Side-chain swaps in a nanobody modeled against a DUF488 domain-containing protein

Target, a DUF488 domain-containing protein: MSDLALYTMGVYGSTEASFFKKLGQNNIDTFCDIRQRRGVRGSKYRYVNSLYLQEKLKTMGIAYHYVKALAPTNEIRSMQHADDFAKGVVKKDRTTLGTAFIHAYQSLILQPFDCEALLADLKAAHAQNVVFFCIEEWPEACHRSLVATELQQKFHLKLKHL

Starting nanobody, numbered sequentially along the chain: QVQLVESGGGLVQAGGSLRLSCAASESISSFDLMGWFRQAPGPEREFVATIITISGITYYRNSVKGRFTISRDNAKNTVYLQMNNMKPEDTAVYYCAALREGRDDLDEGEIYWGQGTQVTVSS

Structure prediction before any mutation:
């Protein structure tokens, strides 16, 4: 008997085909969306627009959860924008999070978040392979890595960044 | 349509002070960030300072920290760079910049630039 396994996933660097294939190949049964903004207006990455995404996941038998409490606030997001602006990088090319973002996210979002309740809900739903999703290509450039590391360490769960 | 107009550049002696202004054609609260960059002879424009418009939190390049201060006047739609204890290596064209976030997270948004103002620090 093993506990559920954690995964993280982004969208940059993918196609629609490769994105959903990766979910199937890893037997993902539960998709946790932790984005502050879930709408997508352009065509290139429309497959992660929340309405389209939810319909596609349903046809694949994958449960969708919007965990808004794990989304960064606008103020916290602005701290990362300032770091990117200073470094001359764009979101798609970001490889690391700024220290101001990390500190604020950990103290204001992660520390007050009820990780036990989330894990209990996932277990009650019989989740086995759970992915945490945000857009950035690299997990180190995204709050999904902070969430996944917190859960991994607190509950001693296996973690794979996809 | 967005216009950023820098002013206040010029010649200053080493150790002196200079204040740059950047007037925006619209409310500075309509941008997510405003800031200053500079370009000396060489390959790249470098970051100097930025301010987050909603919170007022500021960030600085390490080499100017403690000498330069970014500030804003919302009523005048203007961002300032107060430069104190200036050094010859501060000599550059200084650019005002503003960022407006995209309509979704996969949209990089838009960066607006001023035309620049020359700052020369003589010894």
């Amino acid at each position: 008997m093993s506990d559920l396994a954690l995964y993280t996933m982004g969208v940059y660097g993918s196609t629609e085909a490769s994105f959903f294939k990766k979910l199937g190949q890893n037997n993902i049964d539960t998709f946790c969306d932790i984005r502050q903004r879930r709408g997508v207006r352009g065509s290139k990455y429309r497959y992660v627009n929340s309405l389209y995404l939810q319909e596609k996941l349903k046809t694949m038998g994958i449960a969708y959860h919007y965990v808004k409490a794990l989304a960064p606030t606008n103020e916290i997001r602005s701290m990362q924008h300032a770091d990117d602006f200073a470094k001359g990088v764009v979101k798609k090319d970001r490889t690391t999070l700024g220290t101001a973002f990390i500190h604020a996210y950990q103290s204001l979002i992660l520390q007050p978040f009820d990780c036990e309740a989330l894990l209990a809900d996932l277990k009650a739903a019989h989740a086995q392979n759970v992915v945490f999703f945000c857009i950035e290509e690299w997990p180190e450039a995204c709050h999904r890595s902070l969430v996944a590391t917190e859960l991994q360490q607190k509950f001693h769960l296996k973690l794979k960044h996809l | 349509q967005v216009q950023l107009v820098e002013s206040g550049g010029g010649l200053v002696q080493a150790g002196g002070s200079l204040r740059l202004s950047c007037a925006a054609s619209e409310s500075i609260s309509s941008f997510d960030l405003m800031g200053w960059f500079r370009q000396a002879p060489g390959p790249e424009r470098e970051f100097v300072a930025t301010i987050i418009t909603i919170s007022g939190i500021t960030y600085y390049r390490n080499s100017v920290k403690g000498r330069f201060t970014i500030s804003r006047d919302n009523a005048k739609n203007t961002v300032y760079l107060q430069m104190n204890n200036m050094k010859p290596e501060d000599t550059a064209v200084y650019y005002c910049a503003a960022l407006r976030e995209g309509r979704d997270d996969l949209d990089e948004g838009e960066i607006y630039w001023g035309q620049g103002t020359q700052v020369t620090v003589s010894s």

All structures were computed rather than measured, so every effect on binding described here is a prediction.

The first round made the CDR3 swap D105Q, which came out behind the starting design in the prediction. The binder's D105 had formed salt bridges with target R37 and R77. Glutamine kept the backbone hydrogen bond to target K91 and packed against R37 and I135, but lacked the charge to pair with the arginines, which probably explains the loss. The starting design remained the baseline.

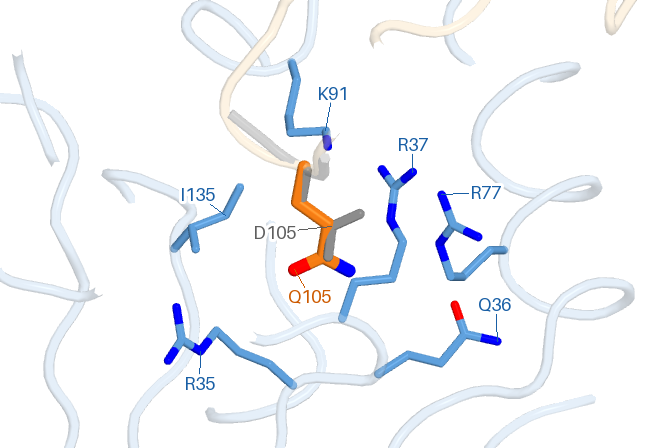
D105Q near target R37, R77, K91 and I135, with the old side chain in gray, the new one in orange and target residues in blue. Only one of the repeated predictions is pictured each time, with dashes for its possible hydrogen bonds; the discussion ignores those that don't recur across predictions.

G35R, in CDR1, gave a large predicted loss and was discarded. The binder's glycine had only grazed target F85, and with arginine no reliable binding pose emerged. A long, charged side chain may not fit so close to that ring.

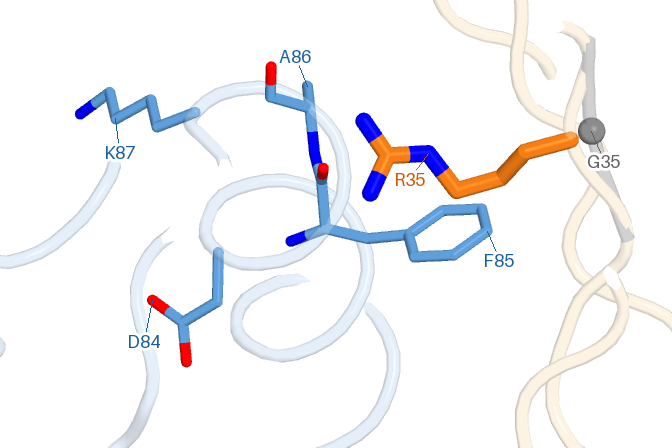
G35R laid onto the earlier pose, near target D84, F85, A86 and K87.

The CDR2 swap I54T left the prediction essentially unchanged and was not adopted. Neither isoleucine nor threonine touched the target consistently, which would explain why the added polarity mattered little.

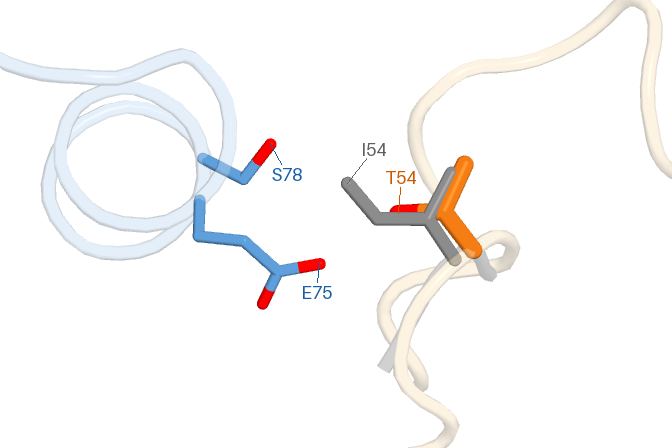
I54T with target E75 and S78.

G35A+L99E+L106D came out far behind in the prediction and was dropped. The variant had no dependable pose. In the baseline's CDR3, L99 had rested on target F85, and L106 had sat among target Y12, V40, Y45 and I135. Burying acids against such largely nonpolar surfaces is usually costly, although their effects could not be separated from each other or from the methyl group added at binder position 35.

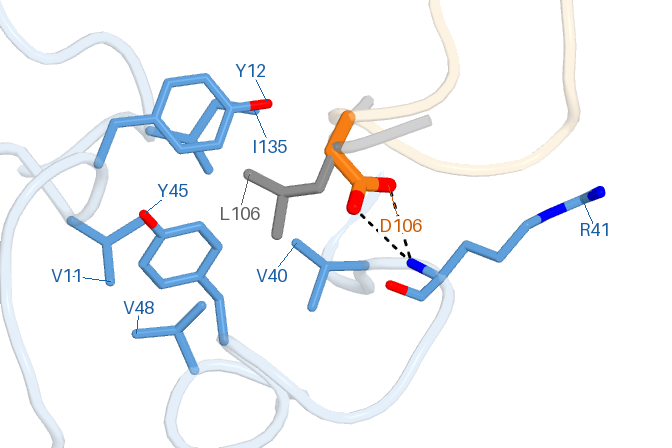
L106D with target Y12, V40, Y45 and I135.

In CDR2, T50Y was expected to reduce affinity sharply and was rejected. Threonine had packed against target F85, and tyrosine reached A82 as well. However, binder L33 lost target H81, and binder I52 lost target S78 and A82. Despite some new contacts elsewhere, the bulky ring appeared to pry its neighbors off the target helix.

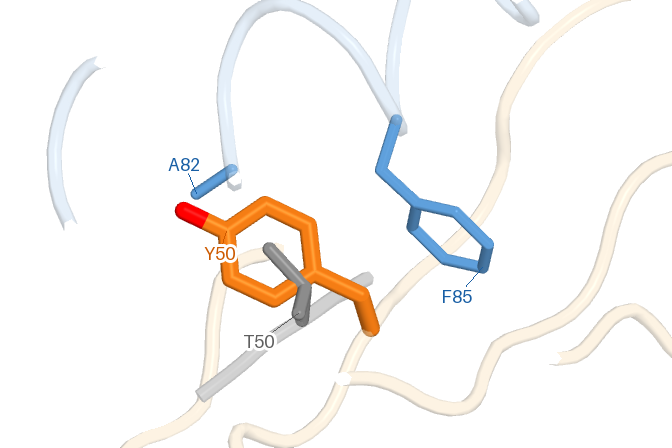
T50Y beside target A82 and F85.

The CDR3 combination R103E+D107E+E108G produced a predicted loss, so the baseline stood. Binder E103 replaced a like-charge encounter with target R41 by a salt bridge, while position 107 went from brushing target K91 to no steady contact. Glycine at 108 gave up the glutamate's packing on target V90 and K91 and its hydrogen bonds to the backbone of K91 and K92. Losing that anchor may have outweighed the better charge pairing, though no swap was isolated.

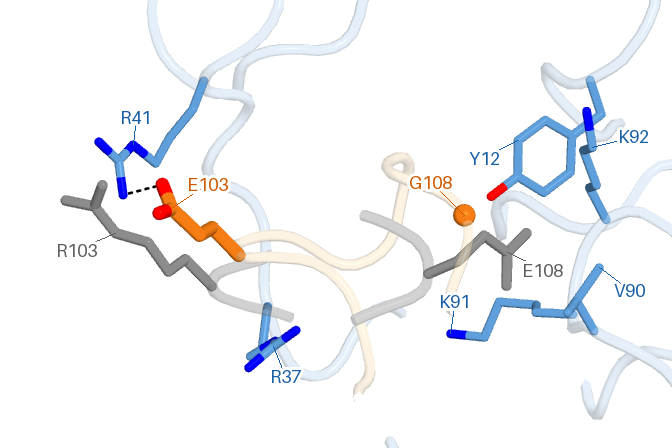
E108G and R103E with target R41, V90, K91 and K92.

With Y59R, in CDR2, the design fell far behind in the prediction, and the swap was not kept. Tyrosine had lain against target A82, whereas arginine formed a salt bridge with target D83 instead. The ion pair was apparently a poor substitute for a ring covering a small nonpolar side chain.

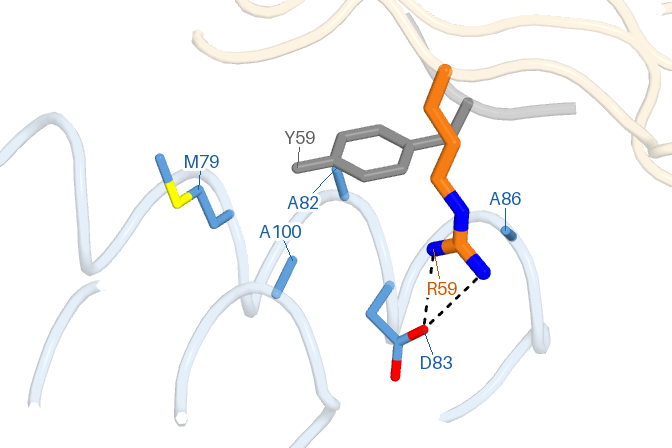
Y59R with target A82, D83 and A100.

E101D, in CDR3, made no appreciable difference to the prediction and was not carried forward. The shorter acid lost the hydrogen bond to target H81 and the packing on R37, but still touched H81 and paired with R37 and R77. Charge seemed to matter more than reach here.

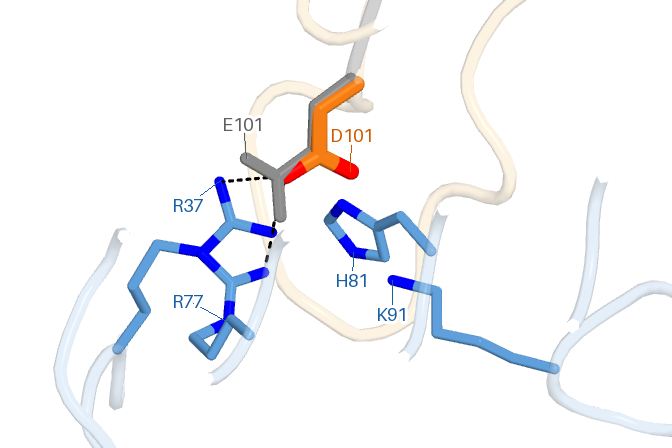
E101D with target R37, R77 and H81.

A large predicted loss followed the CDR3 swap D107Y, which was set aside. The aspartate had made only glancing contact with target K91, yet the tyrosine variant could not be placed reliably on the target. The contacts did not explain this result.

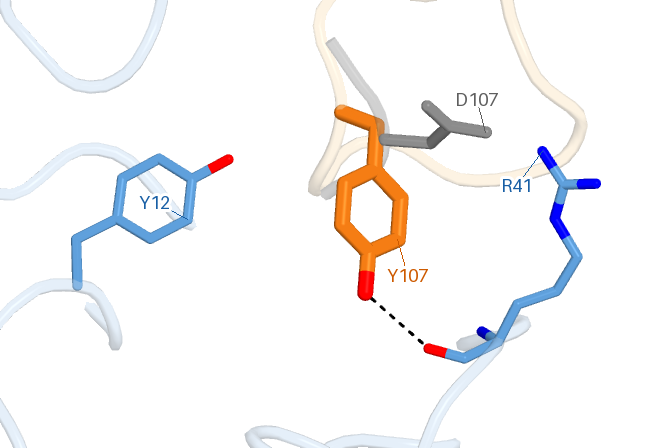
D107Y with target Y12 and R41.

T50Q+E101Y+D107Y came out behind in the prediction and was also dropped. Binder Q50 hydrogen-bonded to the backbone of target A82, but binder I52 lost target S78 and A82, as it had with T50Y. Binder Y101 packed on target H81, V90 and K91 and hydrogen-bonded to D84 and the K91 backbone, giving up the salt bridges to R37 and R77. Either disruption could have contributed. Binder Y107 just grazed target Y12, so this tyrosine did not prevent a pose in every setting.

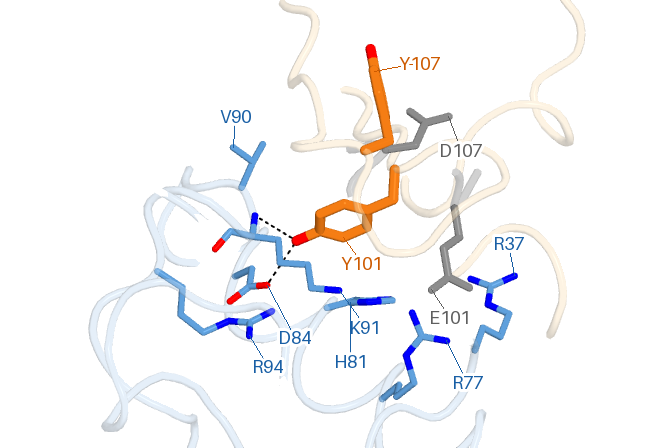
E101Y and D107Y with target R37, R77, H81, D84, V90 and K91.

Y59F gave a predicted gain and entered the baseline. Phenylalanine kept the contact with target A82 and also reached target A100. Together with the arginine result, this suggested that the patch of helical alanines suited an aromatic ring and had no need of a polar tip.

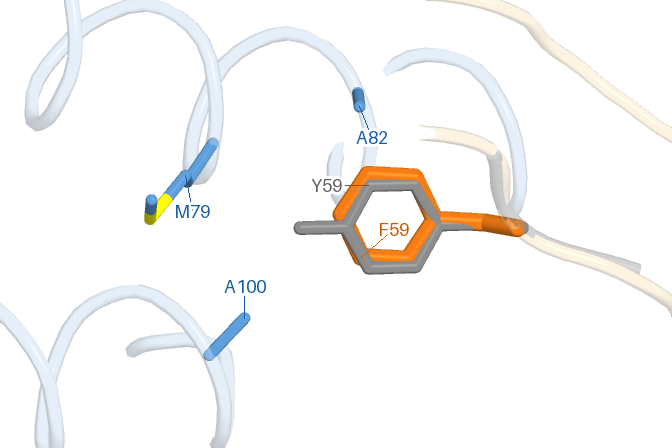
Y59F with target M79, A82 and A100.

D104Q, in CDR3, was expected to reduce affinity greatly and was rejected. Binder D104 had packed on target V40 and hydrogen-bonded to the R41 backbone, while its own backbone bonded to target R37. Glutamine lost these interactions and merely lay against target G39 and R41. A short acid probably fitted the backbone of this target loop better than a longer, neutral amide.

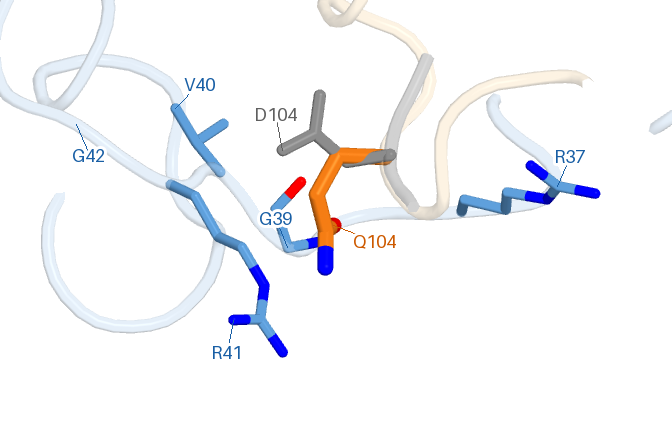
D104Q with target R37, G39, V40 and R41.

L99W came out ahead in the prediction and joined Y59F in the baseline. Leucine had contacted only target F85, whereas tryptophan spanned F85 and H81. These rings lie about one helical turn apart, and the broad indole likely covered them more fully.

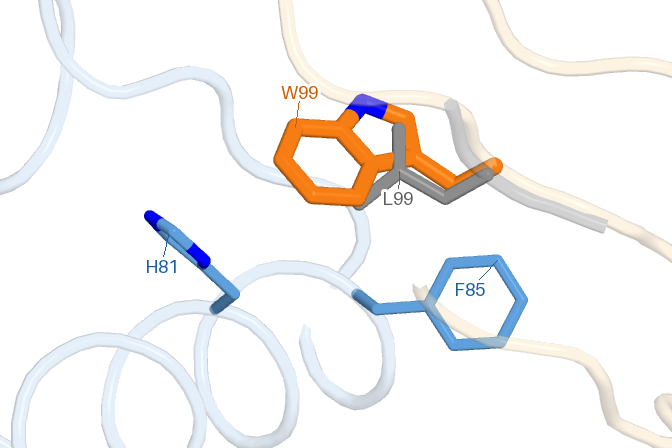
L99W with target H81 and F85.

The CDR1 swap L33Y brought a large predicted loss and was discarded. Binder L33 had nestled among target H81, A82 and F85, and no trustworthy pose was found with tyrosine. The space was probably too tight for a rigid ring.

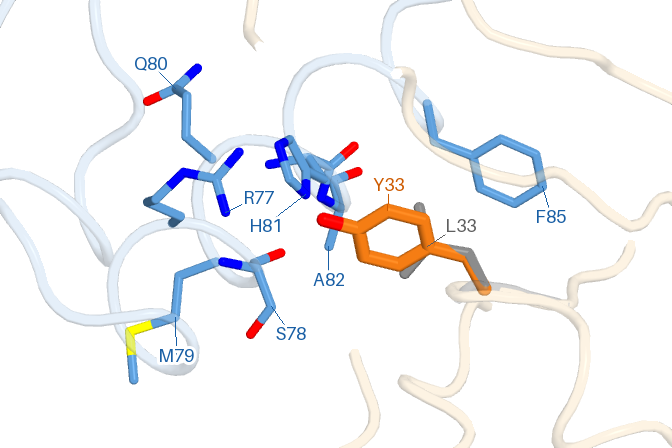
L33Y laid onto the earlier pose, near target H81, A82 and F85.

L33V+F59Y+L106V finished about level with the baseline in the prediction and was not adopted. Binder V33 kept the leucine's partners, and V106 retained target Y12, Y45 and I135 but lost V40. The restored Y59 touched both target A82 and A100, so the A100 contact alone could not account for the earlier advantage of phenylalanine. Smaller aliphatic side chains seemed tolerated at 33 and 106, although opposing effects may have canceled.

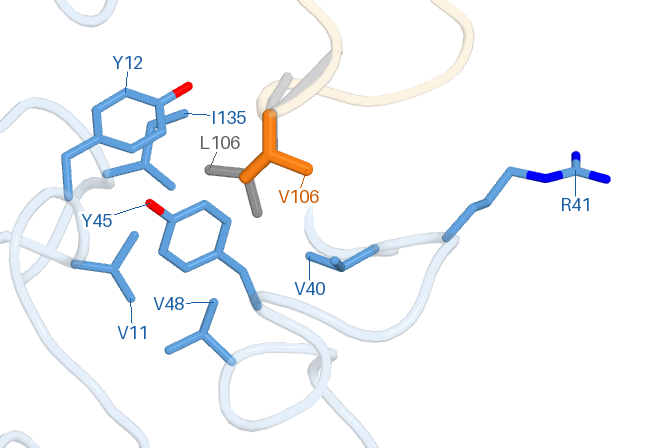
L106V with target Y12, V40, Y45 and I135.

D32E+R103P+L106V was expected to enhance affinity, and all three swaps passed into the baseline. In CDR1, D32 had made no steady contact, but the longer E32 packed against and hydrogen-bonded to target S78 and H81. Binder P103 removed the positive charge near target R41 and made a backbone hydrogen bond to R37. Binder V106 packed on target V40, Y45 and I135, with a backbone hydrogen bond to Y12. Some contacts were lost, including the hydrogen bond from binder E101 to target H81. Added reach and reduced repulsion were plausible contributors, but no single swap could be credited.

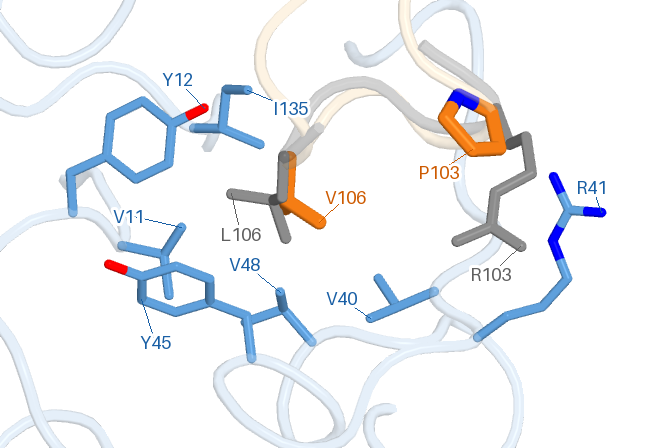
L106V and R103P with target Y12, V40, R41, Y45 and I135.

M34Y+A97I+D104P ended far behind in the prediction and was not kept. The pose shifted, and neither binder Y34 in CDR1 nor I97 in CDR3 held target F85, which M34 had grazed and A97 had packed against. Binder P104 only brushed target R37, losing the aspartate's hold on the loop from R37 to R41, and binder E32 lost its hydrogen bonds to target S78 and H81. Crowding near F85 and the missing aspartate were both possible causes.

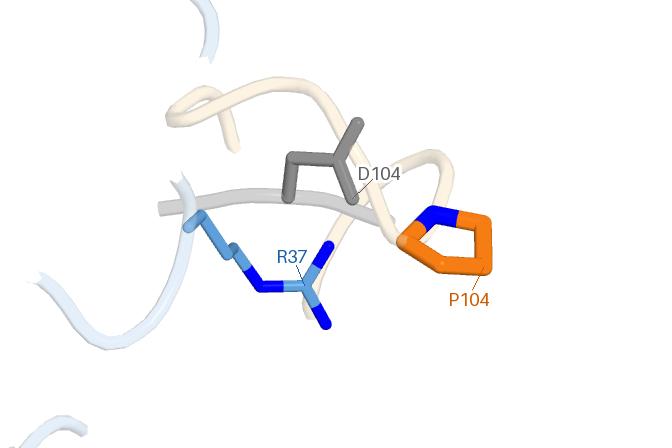
D104P near target R37, with the old binder laid onto the new pose.

The best design overall carried D32E+Y59F+L99W+R103P+L106V. It came out far ahead of the start in the prediction, with a confidently modeled interface.

Final nanobody: QVQLVESGGGLVQAGGSLRLSCAASESISSFELMGWFRQAPGPEREFVATIITISGITFYRNSVKGRFTISRDNAKNTVYLQMNNMKPEDTAVYYCAAWREGPDDVDEGEIYWGQGTQVTVSS

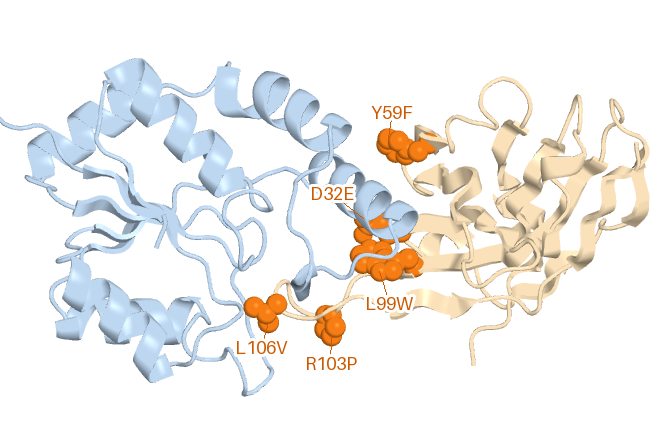
The final complex, with the target in pale blue, the binder in pale orange and side chains that differ from the start as orange spheres.

The predictions favored close, mostly nonpolar packing on the target helix bearing H81, A82, F85 and A86. On the binder, this meant tryptophan at 99, phenylalanine at 59 and leucine, or possibly valine, at 33, supported by framework F37 and F47 and the small G35, T50 and A97. Glutamate at 32, reaching target S78 and H81, belonged to a favored combination.

In CDR3, the predictions favored acids at 101 and 105 facing the target's basic cluster of R37, R77 and K91, and aspartate at 104 against the loop around target R41. The best design also kept glutamate at 108 for the backbone of target K91 and K92, with proline at 103 and an aliphatic side chain at 106 near target Y12, V40, Y45 and I135. The predictions argued against bulk at binder positions 33, 35 and 50, arginine at 59, tyrosine at 107 and loss of the acid at 104 or 105, and, less certainly, against acids at 99 and 106.